# Editing a minibinder against endopeptidase LytE

The target is endopeptidase LytE from Bacillaceae.

Target sequence: MKRFVITTLVTLSLFFVGFSETNHTYAATNYRVKASAIAQKYVGVPYRWGGSSPSGFDCSGLVYYSFKKAGKTLPRTAGEMYRRGTTVSKRNLRVGDLVFFHTTSKCASHVGIYIGANKFVHSSSKGVRIDSMSNPYWSKVYHGSKRM

Starting binder: SEKKLIFITYFLQLYMLLAAMKENMKNMKEIREQIKETREDYKKQKAKGNKDLAEILKELLKELRKIEKMLKRAYRYYLIGAIIVIIQIILDA

Here is the predicted structure of the unmutated complex.
């Protein structure tokens, strides 16, 4: 009886640790990395206000579409995306984190996906493009980052 | 009987661990395929002289390898658990 109870507790602990590692970390990390890769495929696609398809994207539309194709449904608007997820410092950015900018009159009005090397992919007025977070303009208007 | 219930419980534990290992191997195959595709794309872009995109792909590879390490660690936990259950079945038979 004691050996059965001890063995069962050990086995359940090993299963729980392994399950927690793979189910939580793999699913969450993989879709963020996938979304960043998907978004990069659309560099050059024109901007379309309200767009969320390969025929044209607005800023949050590109993020929404890319994450949806990666298996994660996000809120459609940049404002709602900004209110969700875990706040991430600029120093701790990882591939697939969302980066937010106030490029117009409203807080968190523009969003992109961090793709590493201090760069992000986003749908700008000039279409889907990659820009540097070190660029003086983007650095100045940077508002924060979220991990979804 | 009590002995029968104990063996049924051991076999259920083994089934759960083996099912977890099977799903883990499927996920491992998927992530390794993504690593291969990304590595090939990195080589292609580097050969084109596309330094910015090559650097981005290098960062993507780093993240994919991190996922692979997590999957390997989880597989080891499941494997250890399965070995323990098998030994207990033998000892209690």
């Amino acid at each position: 009886m004691k050996r059965f109870v001890i063995t069962t507790l050990v086995t359940l602990s090993l299963f729980f640790v392994g399950f927690s590692e793979t189910n939580h970390t793999y699913a969450a990390t993989n879709y963020r990395v996938k979304a960043s890769a998907i978004a990069q495929k659309y560099v050059g696609v024109p901007y379309r206000w309200g767009g969320s398809s390969p025929s044209g994207f607005d800023c949050s539309g590109l993020v929404y579409y890319s994450f949806k194709k990666a298996g994660k449904t996000l809120p459609r608007t940049a404002g709602e995306m900004y209110r969700r997820g875990t706040t991430v410092s600029k120093r701790n950015l990882r591939v697939g984190d969302l980066v937010f900018f106030h490029t117009t009159s409203k807080c968190a009005s523009h969003v992109g996906i961090y793709i590493g090397a201090n760069k992000f992919v986003h749908s700008s007025s000039k279409g889907v493009r990659i820009d540097s977070m070190s660029n003086p303009y983007w650095s100045k208007v940077y508002h924060g980052s979220k991990r979804m | 009987s009590e002995k029968k219930l104990i063996f049924i419980t051991y076999f259920l534990q083994l089934y759960m661990l083996l099912a977890a290992m099977k799903e883990n191997m499927k996920n491992m195959k998927e992530i390794r395929e993504q690593i291969k595709e990304t590595r090939e794309d990195y080589k292609k872009q580097k050969a084109k002289g596309n330094k910015d995109l090559a650097e981005i792909l290098k960062e993507l590879l780093k993240e994919l390898r991190k996922i692979e390490k997590m999957l390997k660690r989880a597989y080891r936990y499941y494997l250890i658990g399965a070995i323990i259950v098998i030994i207990q079945i033998i000892l209690d038979a």

All structures and binding effects described here come from computation, and none has been measured.

## 1. I80T

The baseline, meaning the best design so far, is at this point the starting binder. Its I80, in the second helix, rests against the target's L14. With I80T, the predicted hold on the target is neither tighter nor looser, so the edit is not kept.

Threonine still reaches L14. It is branched like isoleucine and retains a methyl group, which may be all this contact needs.

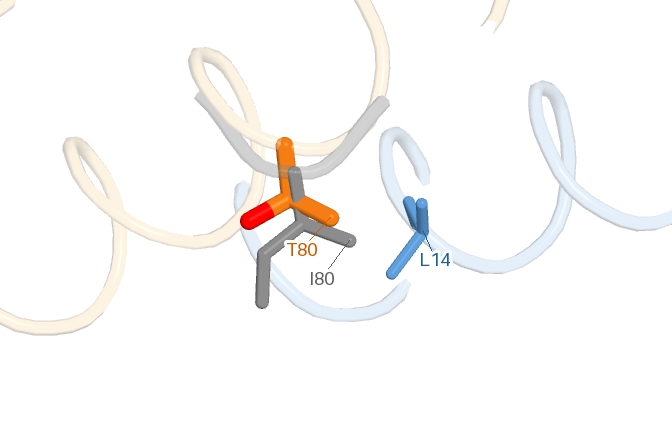
I80T beside the target's L14, with the old side chain in gray, the new one in orange and target residues in blue. Each close-up shows one of several predicted models, with close polar atoms joined by dashes; the description keeps to bonds found in a majority of the models.

## 2. L17M

L17, in the binder's first helix, lies against the target's T11 and F15. Relative to the baseline, L17M seems to leave predicted complex formation unaffected, and it is set aside.

Methionine keeps both contacts and also reaches the target's L14. One flexible hydrophobic side chain can apparently stand in for leucine without the extra reach paying off.

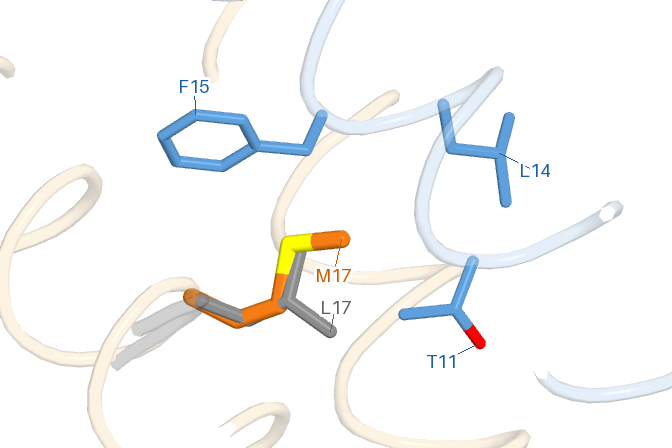
L17M with the target's T11, L14 and F15.

## 3. L91S

Near the end of the binder's second helix, L91 only grazes the target's R3. What L91S does, basically, is leave predicted binding as it was, so leucine stays.

Serine is just as marginal a neighbor of R3. There was probably little interaction here to lose.

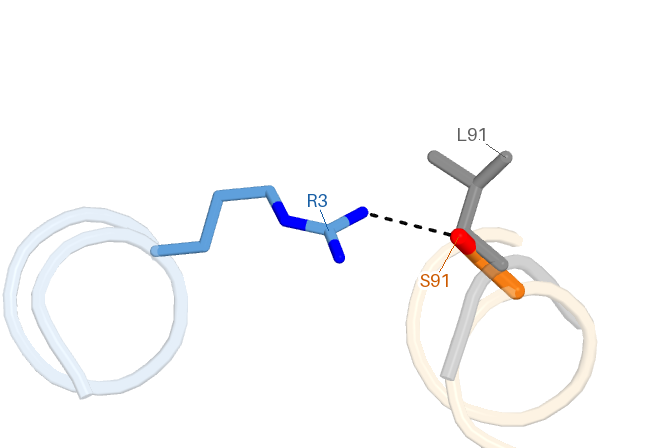
L91S near the target's R3.

## 4. Y77R

The binder's Y77 covers L14 and V17 on the target's N-terminal helix. Under Y77R, the interface is expected to become neither stronger nor weaker, and the baseline stands.

Arginine contacts the same two residues. The hydrocarbon portion of its long side chain plausibly substitutes for the ring.

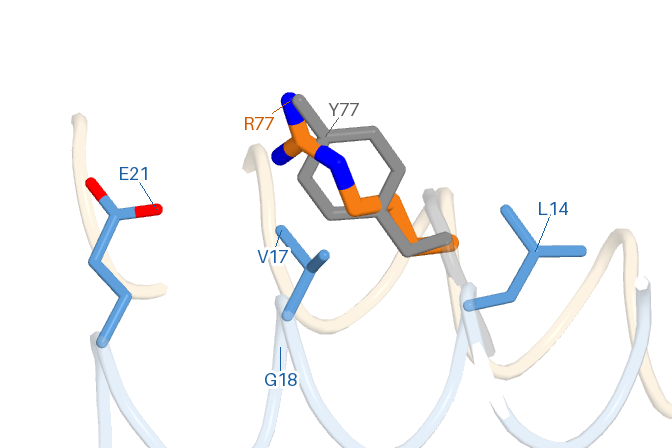
Y77R with the target's L14, V17, G18 and E21.

## 5. I56V + Y78F

In the binder's second helix, I56 touches the target's I115, K119 and I130. Y78 sits against the target's F15, G18 and F19, and hydrogen-bonds to the backbone of the last two. The prediction places I56V + Y78F level with the baseline, and neither edit is retained.

The shorter valine keeps only I115. Phenylalanine preserves the ring's packing but has no hydroxyl for the hydrogen bonds. Unless the edits offset each other, the lost interactions appear dispensable.

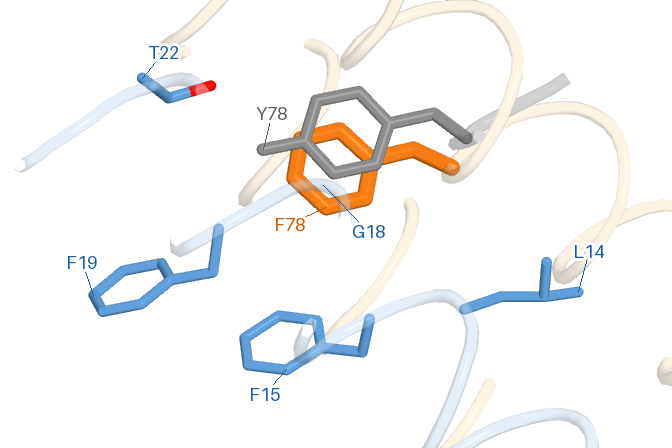
Y78F with the target's L14, F15, G18, F19 and T22.

## 6. N24L + I84Y

The binder's N24, in the first helix, brushes the target's T22, while I84, in the second, skims the target's T7, V10, T11 and L14. If N24L + I84Y is introduced, the predicted verdict for binding is impairment, so the pair is dropped.

This variant cannot be placed on the target with confidence, leaving no reliable new contacts to interpret. Tyrosine might be too bulky so close to the target helix, but the replacement of polar N24 could also be responsible.

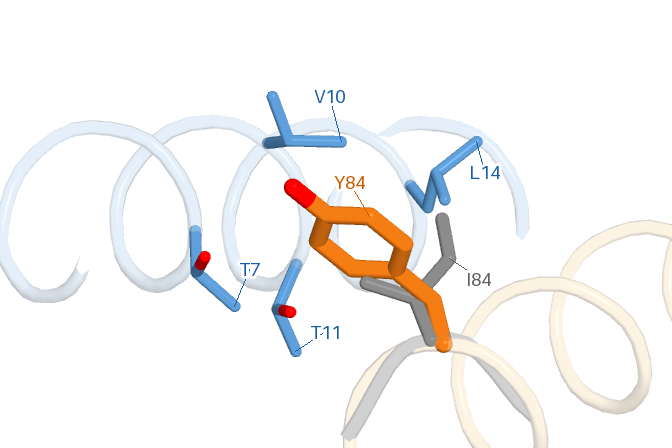
I84Y with the target's T7, V10, T11 and L14, shown by laying the variant onto the earlier design's pose.

## 7. Y78I + D92T

The binder's Y78 packs and hydrogen-bonds around the target's F15, G18 and F19, and D92 forms a salt bridge with the target's R3. The modelled grip with Y78I + D92T is no tighter and no looser. The baseline is unchanged.

Isoleucine retains G18 and F19 but gives up F15 and the hydrogen bonds, and threonine hardly reaches R3. Meanwhile, the binder's A20 and E23 pick up contacts with F19, which may compensate. Position 78 does not seem to require a ring.

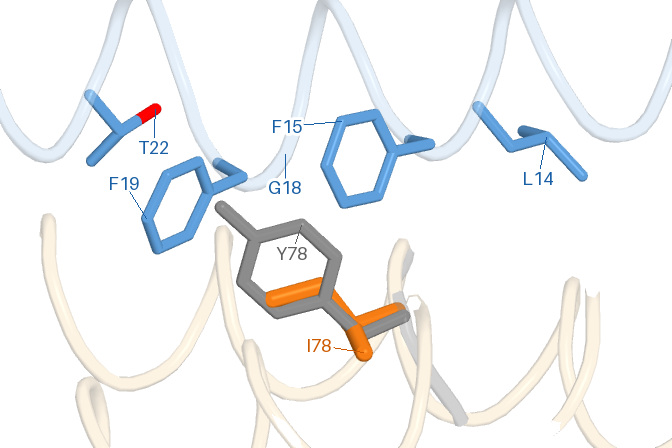
Y78I with the target's L14, F15, G18, F19 and T22.

## 8. I6E

Early in the binder's first helix, I6 leans on the target's F4. Compared with the baseline, I6E appears neutral for predicted complex formation and is not carried forward.

Glutamate still touches F4, presumably through its methylene groups. A distant salt bridge also appears between the binder's D52 and the target's K119, without a net benefit.

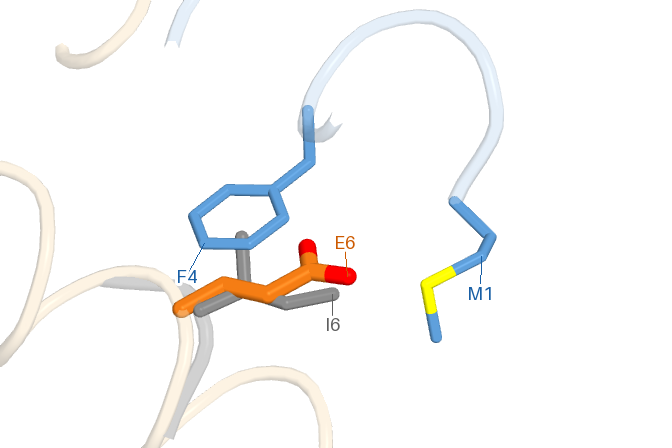
I6E with the target's M1 and F4.

## 9. I31H + L60V

The binder's I31, in the first helix, makes glancing contact with the target's Y26 and N30. L60, in the second, packs against the target's V33. In effect, I31H + L60V leaves computed binding where it was, and both edits are discarded.

Histidine finds no consistent partner on the target, and valine only just reaches V33. Neither original contact seems to bear much load.

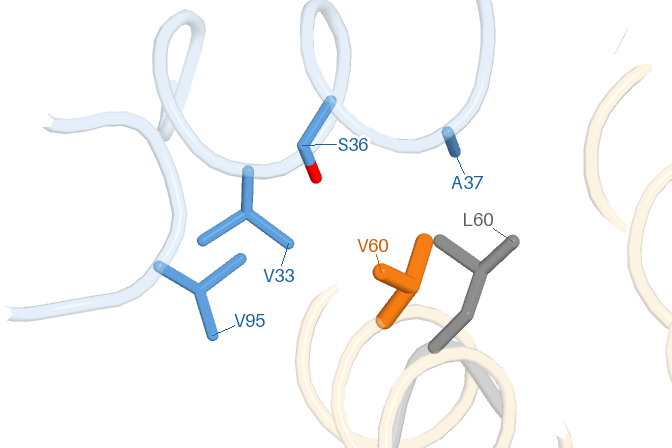
L60V with the target's V33, S36, A37 and V95.

## 10. R73K

R73, in the binder's second helix, makes a salt bridge with the target's E21. With R73K, the modelled interface gets neither stronger nor weaker, so arginine remains.

Lysine keeps the charge but forms no lasting target contact. The bridge may be worth little, as is common when water competes for both charged groups.

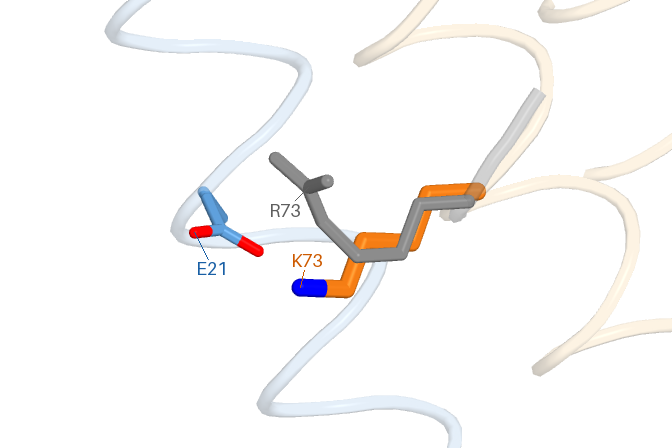
R73K near the target's E21.

## 11. D92N

The binder's D92 pairs its negative charge with the target's R3. In the prediction, D92N comes out even with the baseline and is not adopted.

Asparagine has a similar shape but no charge, and it scarcely touches R3. This single edit supports what the D92T variant suggested: this particular salt bridge seems optional.

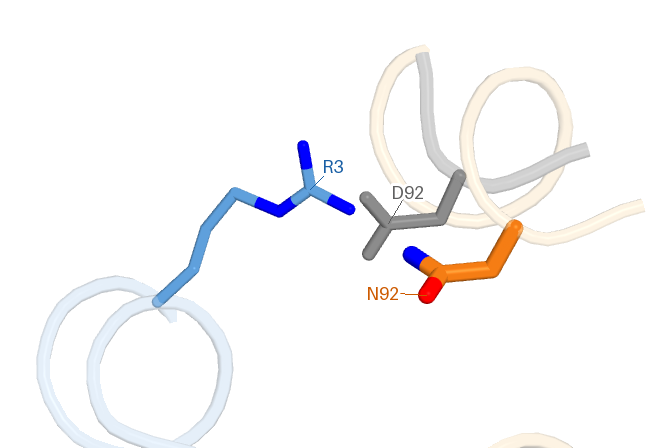
D92N near the target's R3.

## 12. K66R + Q88E

Both sites are in the binder's second helix. K66 sits near the target's R94, another positive charge, and Q88 lies against the target's R3 and T7. With K66R + Q88E, the predicted verdict is improvement, and this variant becomes the baseline.

Glutamate keeps both contacts and adds a salt bridge to R3. R66 still faces a like charge but now packs against R94, as the flat ends of arginines can. The binder's Q13 loses its packing on the target's T11. The new bridge is an appealing explanation, but either edit could account for the gain.

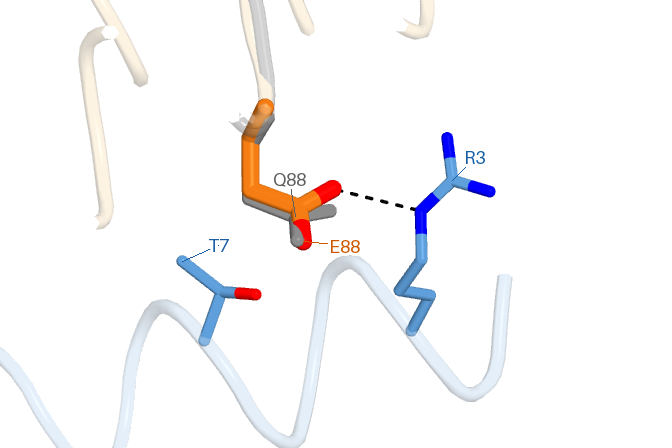
Q88E with the target's R3 and T7.

## 13. G81H

G81, in the binder's second helix, lightly touches the target's T11 and L14. G81H makes the predicted hold far looser, so glycine stays.

Histidine packs against T11, but other interactions disappear: binder Y10 with target T7, binder Q13 packing with target T8, and the salt bridge from binder E63 to target R94. Glycine probably lets the helices approach closely, and a ring in that space may wedge them out of position.

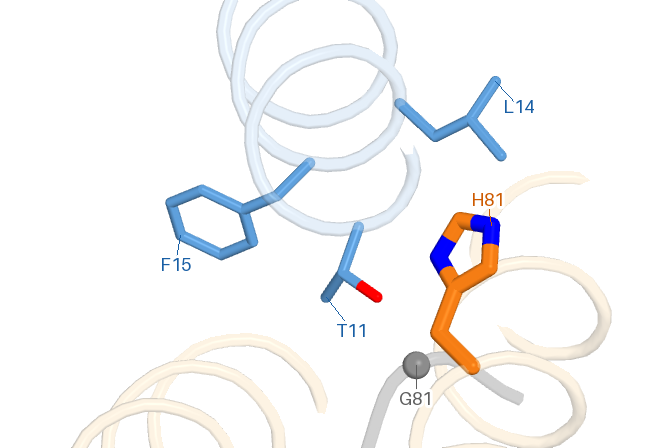
G81H with the target's T11, L14 and F15.

## 14. A74P

The binder's A74, within the second helix, nestles against the target's G18 and T22. Relative to the baseline, A74P is predicted to strongly favor complex formation. It joins K66R + Q88E in the new baseline.

Proline keeps only the G18 contact, so local packing does not explain the gain. Farther away, the binder's E59 gains hydrogen bonds to the target's Y114 and the backbone of A117, and E63 now contacts the target's T29. In the first helix, E30 loses its hydrogen bond to the target's Y26 and its salt bridge to the target's K34, and I31 leaves Y26.

Proline lacks a backbone NH and often bends helices. A bend that seats the second helix better would fit these shifts, though that is an inference.

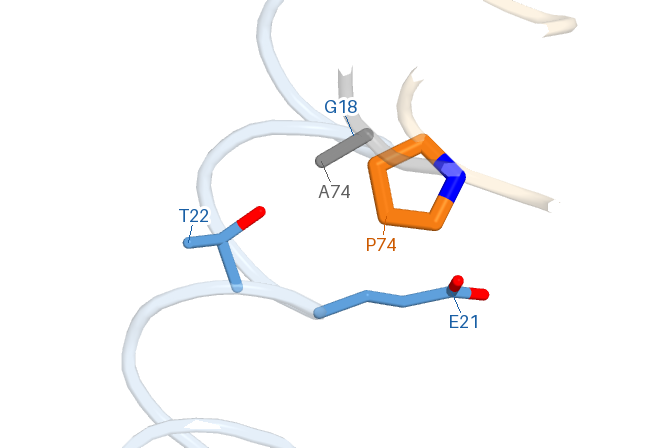
A74P with the target's G18, E21 and T22.

## 15. L60I + E88Q

In the current baseline, the binder's L60 only grazes the target's V33 and V95, while E88 contacts the target's R3 and T7 and forms a salt bridge with R3. What L60I + E88Q does is reduce predicted binding, and it is rejected.

Isoleucine packs against V95, and glutamine trades the salt bridge for a hydrogen bond. The binder's E55 gains contact with the target's A117, but binder residues E59, E63 and M70 lose interactions with the target's Y114, T29 and Y26, respectively. The result fits a useful charge at 88, although L60I may be what disturbs the seating.

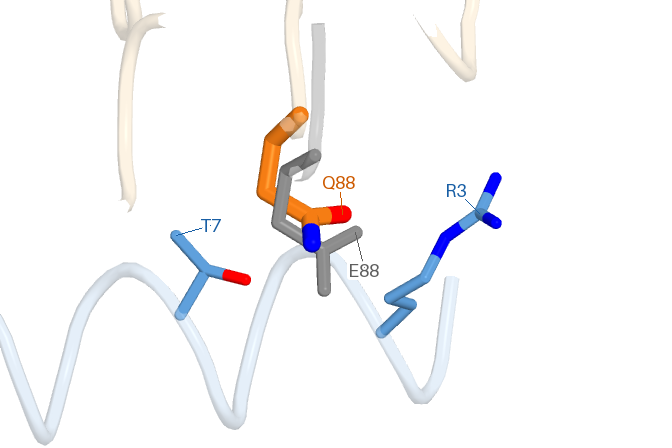
E88Q with the target's R3 and T7.

## 16. P74N + Y77S

The binder's P74 sits against the target's G18, and Y77 covers the target's L14 and V17. Under P74N + Y77S, the interface is expected to become much weaker, so the baseline is kept.

Asparagine touches G18 and hydrogen-bonds to its backbone and to the target's T22, while serine barely reaches L14. The binder's E30 and I31 return to the target's Y26, E59 loses its bond to the target's Y114, and E63 leaves the target's T29 and V33. This partly reverses the shifts seen with proline. Losing that geometry, uncovering the hydrophobic patch, or both could outweigh the new hydrogen bonds.

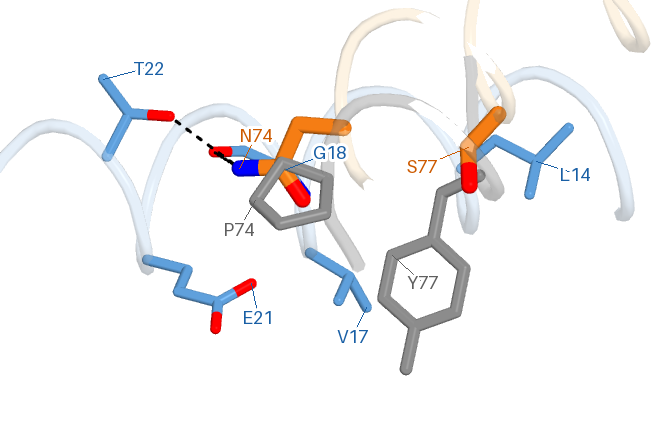
P74N + Y77S with the target's L14, V17, G18, E21 and T22.

## 17. I6F

The binder's I6 still rests on the target's F4. The calculation puts I6F on a par with the baseline, and isoleucine is retained.

Phenylalanine touches both F4 and the target's M1. Since glutamate was also tolerated here, this edge position seems fairly indifferent to side-chain chemistry.

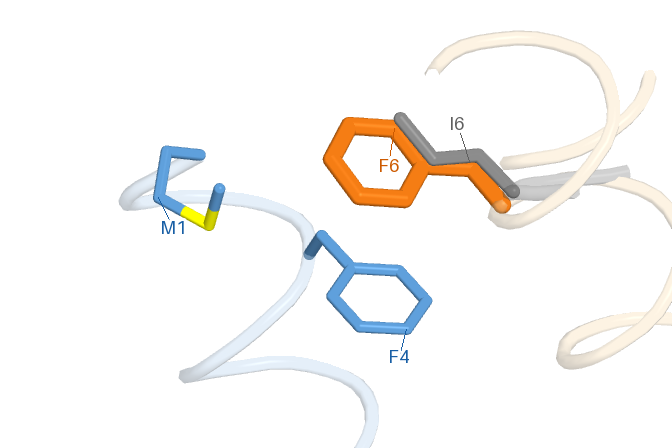
I6F with the target's M1 and F4.

## 18. T9V

T9, in the binder's first helix, also contacts the target's F4. If T9V is introduced, the predicted verdict is no change, so it is left out.

Valine swaps a hydroxyl for a methyl and keeps the contact. Their shared shape may matter more here than polarity.

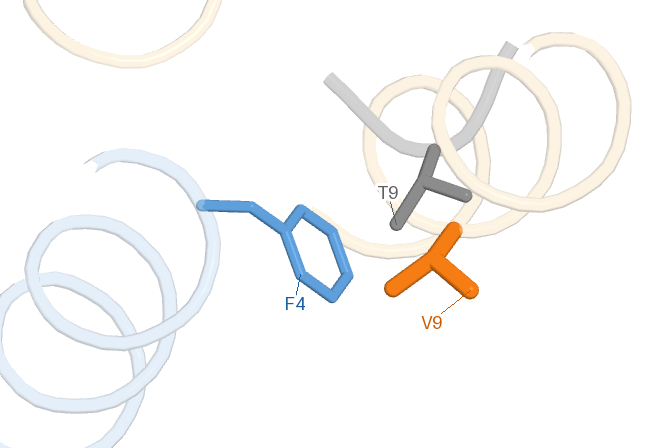
T9V beside the target's F4.

## What the predictions favor

The best design carries K66R + A74P + Q88E. It is predicted to bind far better than the starting design, with a confidently modelled interface.

Final binder: SEKKLIFITYFLQLYMLLAAMKENMKNMKEIREQIKETREDYKKQKAKGNKDLAEILKELLKELRRIEKMLKRPYRYYLIGAIIVIIEIILDA

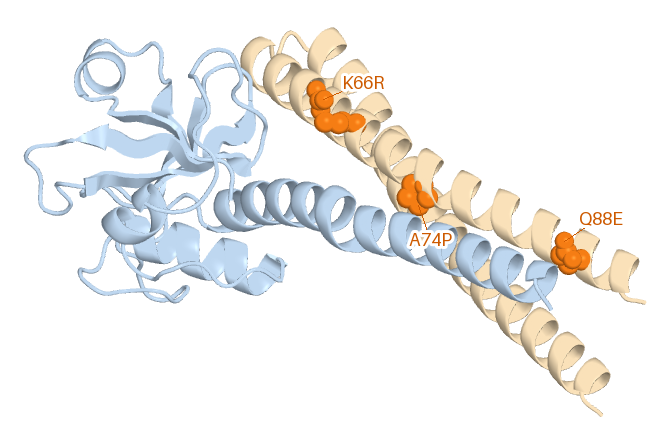
The final complex, with the target in pale blue, the binder in pale orange and side chains that differ from the start as orange spheres.

The predictions favor two binder helices lying along the target's N-terminal helical stretch. In the first, Y10, M16, L17 and A20 supply packing around the target's F4 and F15, while Q13 hydrogen-bonds to the target's T8 and T11. In the second, I67, M70 and L71 gather around the target's Y26, and E59 reaches the target's Y114 and A117. Most of these positions were never edited, so their roles rest on modelled contacts alone.

The clearest preferences are proline at binder position 74, facing the target's G18, and glycine over a bulky residue at 81. Glutamate at 88, opposite the target's R3, and arginine at 66 are favored as a pair. Position 77 probably needs enough length to cover the target's L14 and V17, and 78 accepts aromatic or branched hydrophobic side chains.

The predictions argue against crowding the close approach between helices, and against the combinations N24L + I84Y, L60I + E88Q and P74N + Y77S. They show little reward for extra hydrophobicity near the target's F4, and little reliance on the salt bridges from binder positions 73 and 92. Overall, they seem to favor a well-seated second helix over additional local contacts.